# Mutating a minibinder against an archaeal DUF59 domain

The binder covers a surface of an archaeal DUF59 domain-containing protein where nonpolar helical patches lie among charged side chains and proline-containing loops. It has 91 residues and makes contact mainly through its third and fourth helices.

Target sequence: MSTRSYAKLQRQVAEVFANWQDPHGRGSLNENGDLKGIEISESGQIRMAINPAHPHCPCCLIDFRDLRTTLLKNKRINSVEINIIGIPANNRWANAINE

Starting binder sequence: GNFANLEFESEEEIEELIKILKEIFREFRKAKSKEEAREILKEKRKKHPLLLSSKLLMVALEIFIDYGEPSWGEEDIENFRKFLYKRYRQQ

A model of the two together, with the target as the first chain:
Amino acid sequence: MSTRSYAKLQRQVAEVFANWQDPHGRGSLNENGDLKGIEISESGQIRMAINPAHPHCPCCLIDFRDLRTTLLKNKRINSVEINIIGIPANNRWANAINE
Amino acid sequence: GNFANLEFESEEEIEELIKILKEIFREFRKAKSKEEAREILKEKRKKHPLLLSSKLLMVALEIFIDYGEPSWGEEDIENFRKFLYKRYRQQ
């Protein structure tokens, strides 16, 4: 995509994260420390690394799936992959979120 | 509702799911082994195939069986109930 479209995409993603409140009241993704890394490509692919604070709670799984769904509503975003790190069964979490 | 995606058409559907989850965790506390807890979940899925059709929810329950601490208590179930209501009202 163009340089201006890419910059706009980066701002739109940052706004989503700034307003994405944790289900357990620990602030937004910008504040709570769950988001450990993000890559946004110029082709509209997003890859994220998330370390969930509450690995036992279905709220977190559902919330991260809702985040992925919300990001995919943006026409500039072609794919979103959320990798789960730092907990047992991280691949099972990721598979359920990314399907 | 679309229980596979945890999308509900009424608050009654949410309460039905919460009731079944309370039964599941009550029985999990009585289970003597992980294998017994898996059988409990398997039987509940047979009895309630629509209510327990969410892959996300099933993965969470299976992870709880495998790594199980702390047990979901009354507060944890209530927090999940509040989460589902908030999500429903924002649809």

The nonpolar surface includes target P58, L61, I62 and A96, bordered by R65, D66, R92 and E99. All structures and effects on binding described here come from computation rather than experiment. Each candidate is made from and compared with the template, the best design so far. Mutated positions always belong to the binder.

## 1. Positions 62 and 87

The first candidate changes E to S at position 62 and R to Y at position 87. Binder E62 forms a salt bridge with target R92, while R87 bridges to target D66 and rests on I62. Computed binding goes down sharply, so the template stays. Serine hydrogen-bonds to R92 and tyrosine lies against D66, but neither supplies a complementary charge, which may explain the loss.

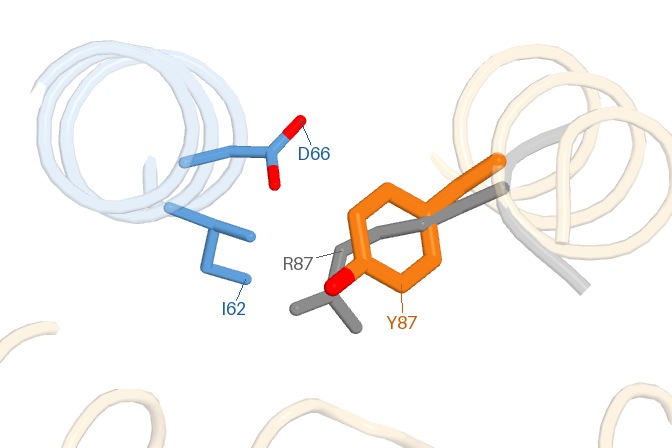
R to Y at position 87, with the old side chain in gray, the new one in orange and target I62 and D66 in blue. Each close-up shows one of several predicted models, with close polar atoms joined by dashes; only those that persist from model to model count as bonds in the text.

## 2. Positions 56 and 66

The mutations are L to K at position 56 and D to E at position 66. Binder L56 nestles among target L61, I62, R65 and A96, and binder D66 pairs with target R92. The combination is computed to be unfavorable and is dropped. Lysine retains only L61 and R65, whose positive charge probably repels it, and glutamate finds no stable partner.

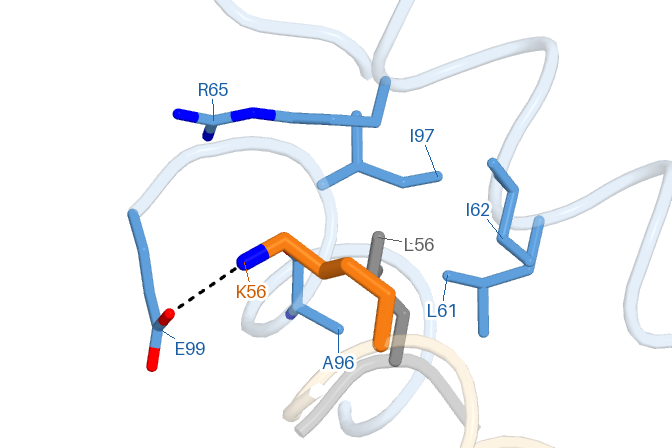
L to K at position 56, with target L61, I62, R65 and A96.

## 3. Positions 60 and 66

A to L at position 60 accompanies D to E at position 66. The alanine touches target P58, and the aspartate bridges to target R92. Computed binding is essentially unchanged, and the template stands. Leucine extends to target H56 and L61, while glutamate loses the bridge. The effects may cancel, or both may be small.

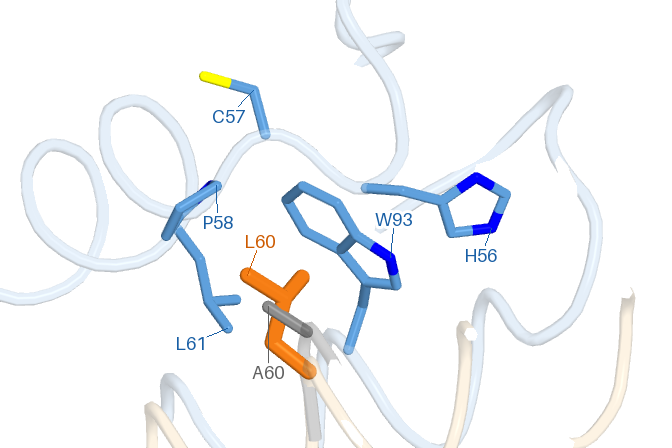
A to L at position 60, with target H56, P58 and L61.

## 4. Position 56

L to F at position 56 replaces the side chain lying against target L61, I62, R65 and A96. Computed binding goes down, and leucine is retained. Phenylalanine reaches the same residues, so the contacts alone offer no explanation. A flat, rigid ring may fit less well than a branched chain.

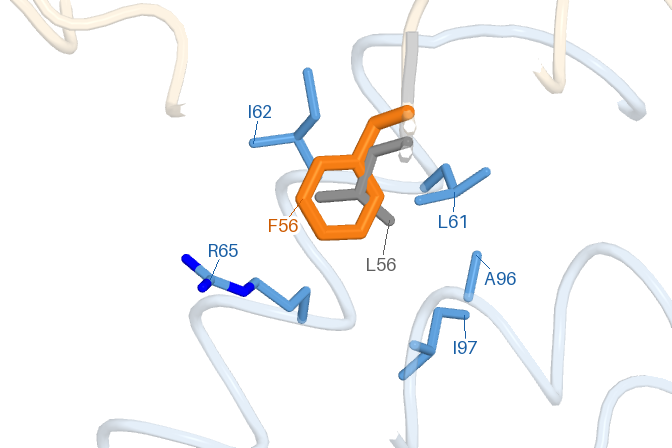
L to F at position 56, with target L61, I62, R65 and A96.

## 5. Position 55

This candidate changes K to R at position 55, where lysine both leans on target E99 and forms a salt bridge with it. The mutation is computed to be neutral and is not adopted. Arginine preserves the bridge without the close packing, suggesting that either positive side chain serves.

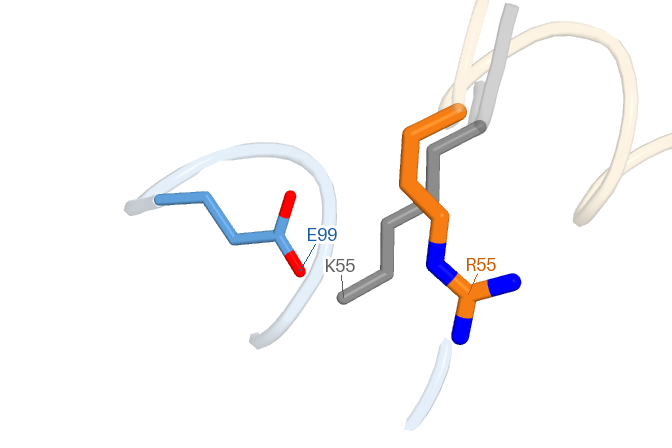
K to R at position 55, with target E99.

## 6. Position 83

F to R at position 83 replaces a ring that contacts target P23, C59, I62 and D63. The exchange is computed to be unfavorable, leaving the template as it is. Arginine forms salt bridges with target D63 and D66 but gives up P23, C59 and I62, and binder F80 loses target P58. The new charge pairs apparently do not repay the lost nonpolar contact.

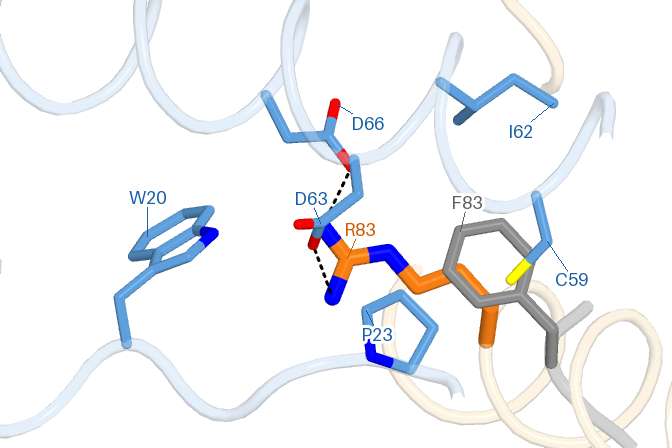
F to R at position 83, with target P23, C59, I62, D63 and D66.

## 7. Positions 55 and 62

K to R at position 55 is combined with E to P at position 62. The original residues form salt bridges with target E99 and R92, respectively. Computed binding goes down, and neither mutation is kept. Arginine still pairs with E99, whereas proline only grazes R92. Since the arginine is neutral alone, proline is the likelier cause: it removes a charge and tends to distort helices.

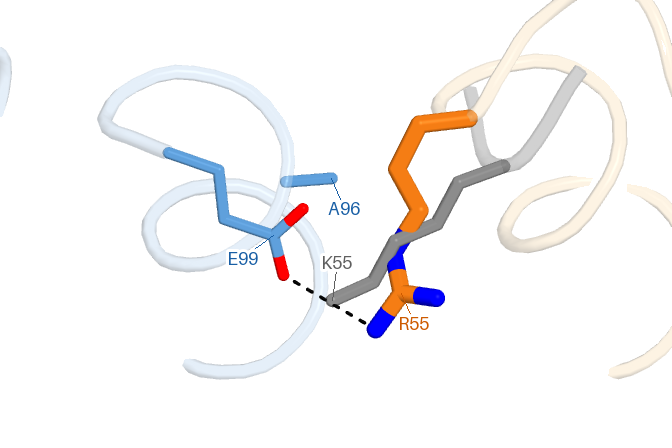
K to R at position 55, with target A96 and E99.

## 8. Position 87

Here R to Y at position 87 is made alone, replacing the arginine that touches target I62 and pairs with target D66. It is computed to be strongly unfavorable and is discarded. Tyrosine rests on D66 with no salt bridge, and new contacts from binder F3 and W72 do not compensate. This mutation could by itself account for the first candidate's decline.

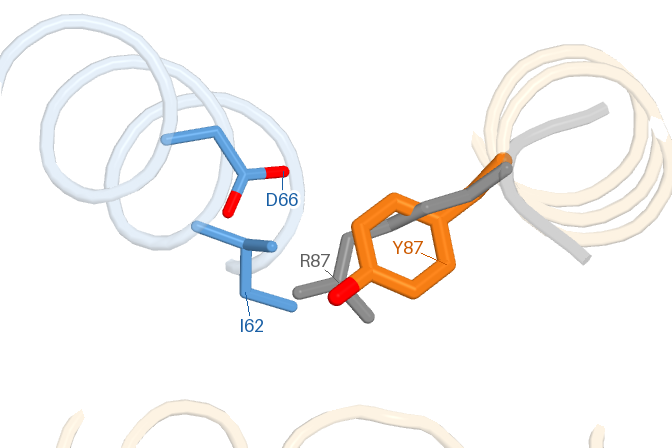
R to Y at position 87, with target I62 and D66.

## 9. Position 57

The mutation is L to Y at position 57, whose leucine sits against target P58. Computed binding goes down, so the template is unchanged. Tyrosine makes no lasting contact with the target, perhaps because its larger ring cannot settle beside the proline.

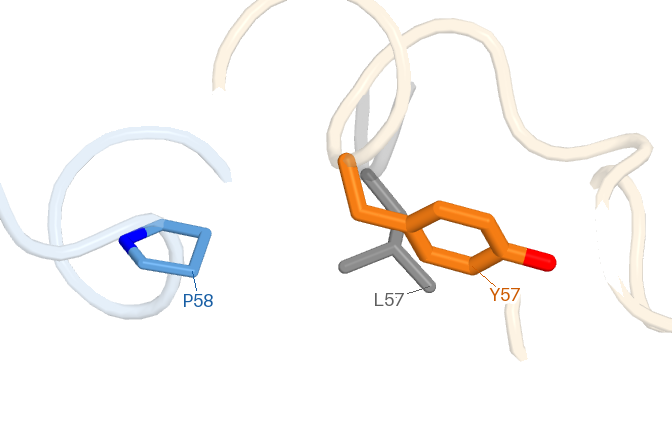
L to Y at position 57, with target P58.

## 10. Positions 56 and 66

L to W at position 56 comes with D to W at position 66. The leucine contacts target L61, I62, R65 and A96, and the aspartate pairs with target R92. A large drop in computed binding rules out the pair. Binder W56 loses target L61, W66 scarcely reaches R92, and Y67 leaves target A89. Excess bulk is a plausible cause, though the blame cannot be divided.

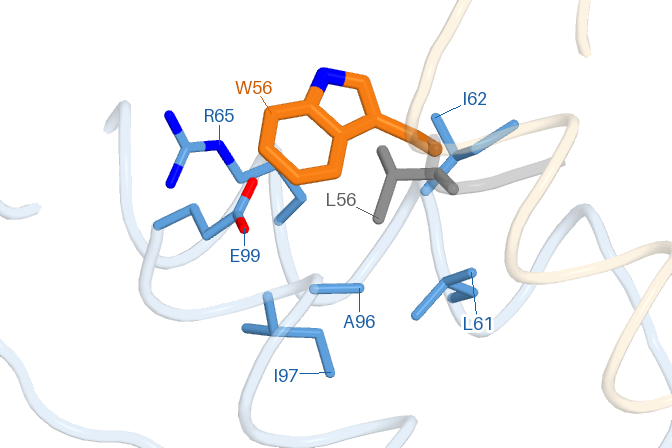
L to W at position 56, with target L61, I62, R65 and A96.

## 11. Position 87

R to H at position 87 alters the residue that bridges to target D66 and lies on I62. Computed binding goes down steeply, and arginine remains. Histidine hydrogen-bonds to D66 but is shorter and mostly uncharged. As with tyrosine, the missing positive charge is the likely problem.

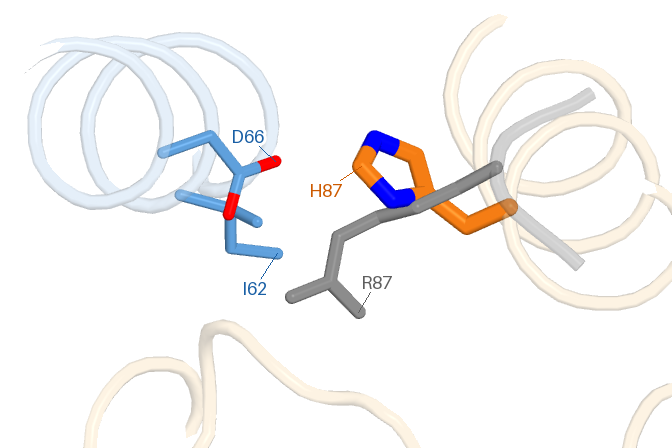
R to H at position 87, with target I62 and D66.

## 12. Positions 67 and 76

The mutations are Y to W at position 67 and D to W at position 76. The tyrosine covers target P88 and A89, while the aspartate has no consistent target contact. Together they are computed to be favorable, and this candidate becomes the template. Binder W67 keeps only P88, but W76 lies on target P58 and hydrogen-bonds to the backbone of H56. Binder W72 shifts from P58 to H56, and binder D66 loses its bridge to R92. Recruiting position 76 may drive the gain, although neither mutation is tested alone.

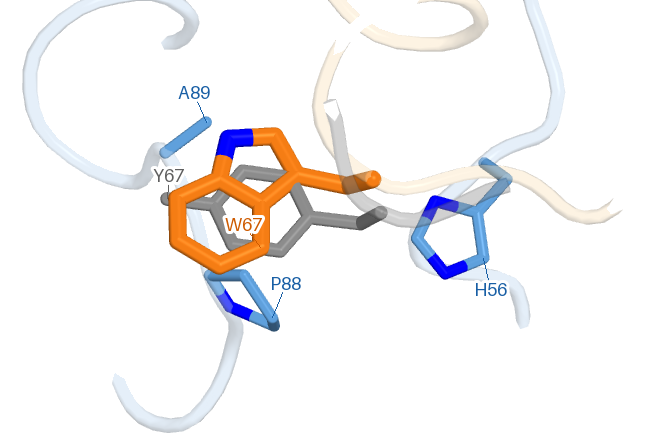
Y to W at position 67, with target H56, P88 and A89.

## 13. Positions 6 and 56

L to I at position 6 is paired with L to A at position 56. Both leucines touch target I62, and L56 also reaches L61, R65 and A96. The pair is computed to be highly unfavorable and is not carried forward. Isoleucine keeps I62, but alanine loses R65 and A96, which binder F3 now contacts. An underfilled site at position 56 is a likely contributor.

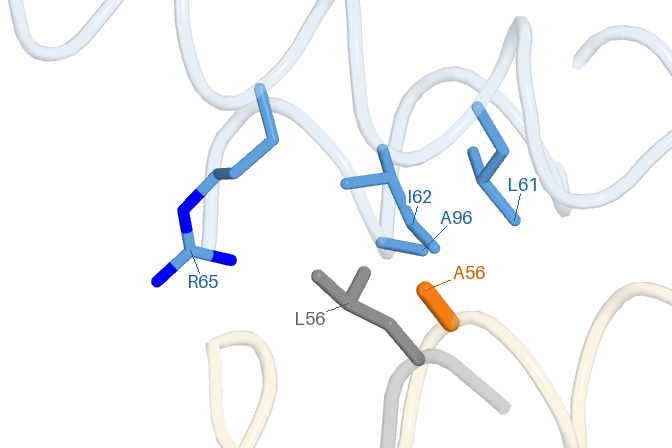
L to A at position 56, with target L61, I62, R65 and A96.

## 14. Positions 80 and 87

This candidate carries F to M at position 80 and R to Y at position 87. Binder F80 rests on target P58 and I62, and R87 touches I62 and pairs with target D66. Computed binding goes far down, and the template holds. Methionine preserves the ring's contacts, while tyrosine hardly meets D66. The tyrosine's earlier cost makes it the probable cause and leaves methionine's effect unresolved.

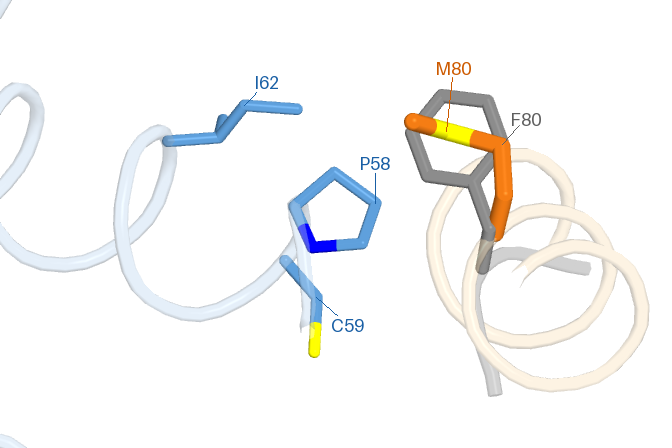
F to M at position 80, with target P58, C59 and I62.

## 15. Position 67

W to F at position 67 replaces the tryptophan lying on target P88. Computed binding goes up, making this the new template. Phenylalanine covers both P88 and A89, and binder D66 regains its salt bridge with target R92. The smaller ring seems to fit this loop better.

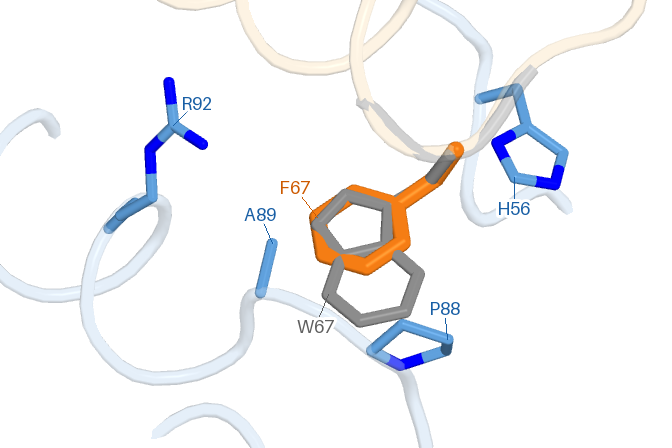
W to F at position 67, with target P88, A89 and R92.

## 16. Positions 6 and 76

The mutations are L to D at position 6 and W to I at position 76. The leucine touches target I62, and the tryptophan contacts target P58 and the H56 backbone. Computed binding stays about level, so neither is adopted. Aspartate still touches I62, and isoleucine keeps P58 without the hydrogen bond. That bond may be dispensable, or offset by contacts gained at binder L57, F80 and R87.

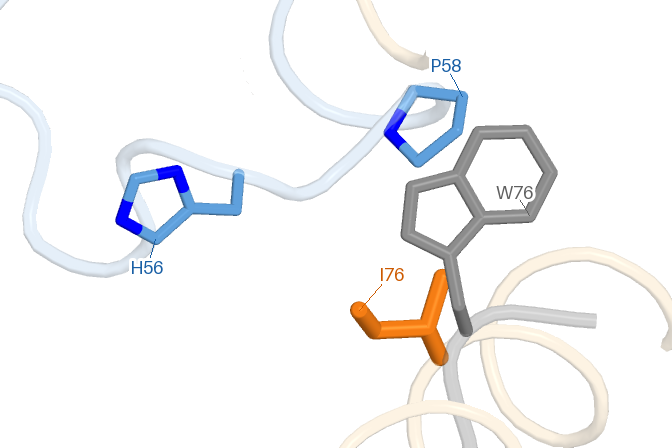
W to I at position 76, with target H56 and P58.

## 17. Positions 63 and 72

I to T at position 63 accompanies W to E at position 72. In the template, the isoleucine contacts target A89 and W93, and the tryptophan leans on target H56. The combination is computed to be favorable and becomes the template. Threonine touches H56 and A89 and hydrogen-bonds to W93, glutamate hydrogen-bonds to H56, and binder F64 also meets H56. Polar partners appear to suit these target rings, though the two contributions cannot be separated.

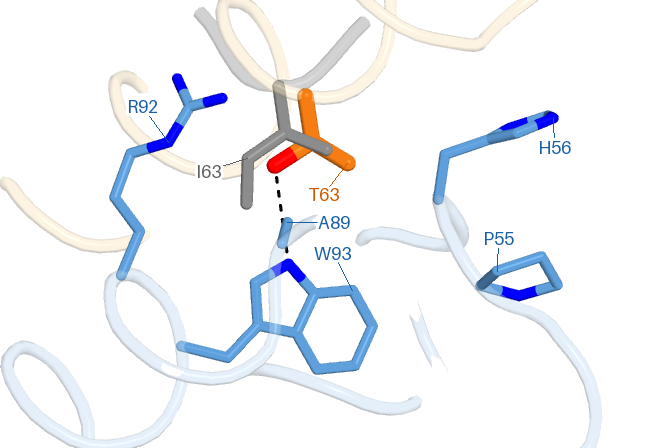
I to T at position 63, with target H56, A89 and W93.

## 18. Position 60

A to N at position 60 changes the small residue facing target P58. Computed binding goes down by a wide margin, and alanine stays. Asparagine contacts P58 and L61 and hydrogen-bonds to the P58 backbone. Because leucine is tolerated in an earlier pair, the cost of burying a polar amide is a likelier reason than size.

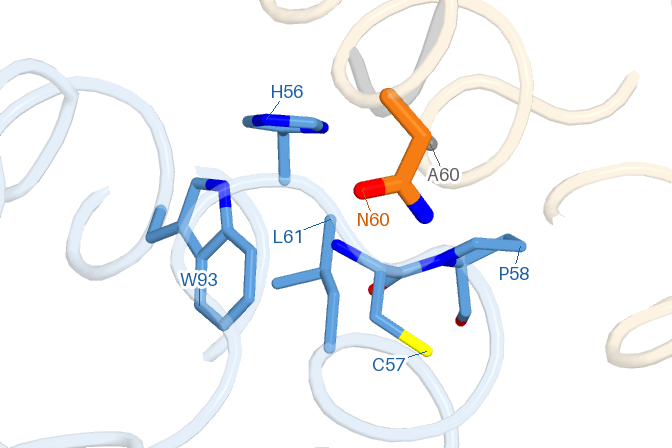
A to N at position 60, with target P58 and L61.

## 19. Positions 60 and 66

A to G at position 60 and D to G at position 66 remove the side chains contacting target P58 and R92, respectively. The pair is computed to be very unfavorable and is set aside. Binder G60 only brushes the target, G66 has no steady partner, and binder F64 and E72 lose target H56. Lost packing and a glycine-weakened helix may both contribute.

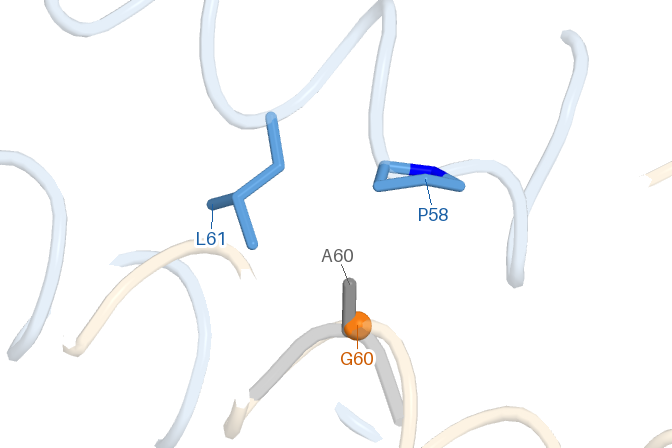
A to G at position 60, with target P58 and L61.

## The resulting design

Candidate 17 is the best overall. It carries I to T at position 63, Y to F at position 67, W to E at position 72 and D to W at position 76. Its computed binding is far above that of the starting design, and its interface is predicted with confidence.

Final binder sequence: GNFANLEFESEEEIEELIKILKEIFREFRKAKSKEEAREILKEKRKKHPLLLSSKLLMVALETFIDFGEPSEGEEWIENFRKFLYKRYRQQ

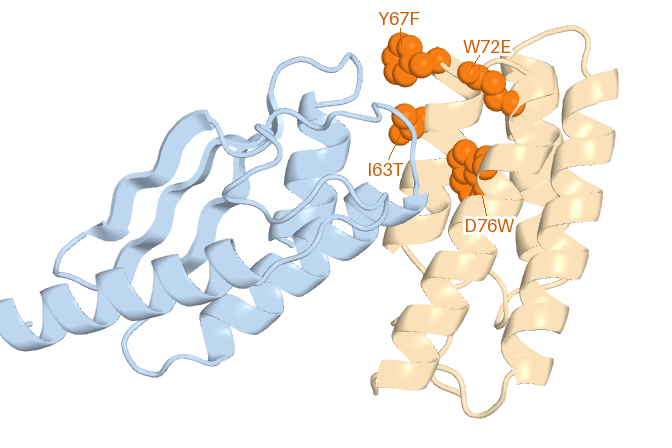
The final complex, with the target in pale blue, the binder in pale orange and side chains that differ from the start as orange spheres.

## What the target wants from a binder

The predictions favor a closely fitted nonpolar center. This means leucine at binder position 56 against target L61, I62, R65 and A96, a nonpolar residue such as alanine at 60 against target P58, and phenylalanine at 83 over target P23, C59 and I62. Phenylalanine outperforms tryptophan at 67 beside target P88 and A89. Tryptophan or isoleucine at 76 also covers target P58, with support only from paired mutations.

Around this center, the predictions favor arginine at binder position 87 opposite target D66, and accept lysine or arginine at 55 opposite target E99. Threonine at 63 and glutamate at 72 are favored together as partners for target W93 and H56. The salt bridge from binder D66 to target R92 appears less critical.

The predictions argue against tyrosine or histidine at binder position 87, arginine at 83, asparagine at 60, tyrosine at 57 and aromatic rings at 56. Paired mutations also cast doubt on lysine or alanine at 56 and on proline or glycine in the third helix. A new hydrogen bond or salt bridge is not enough to raise computed binding where the site seems to call for a nonpolar side chain.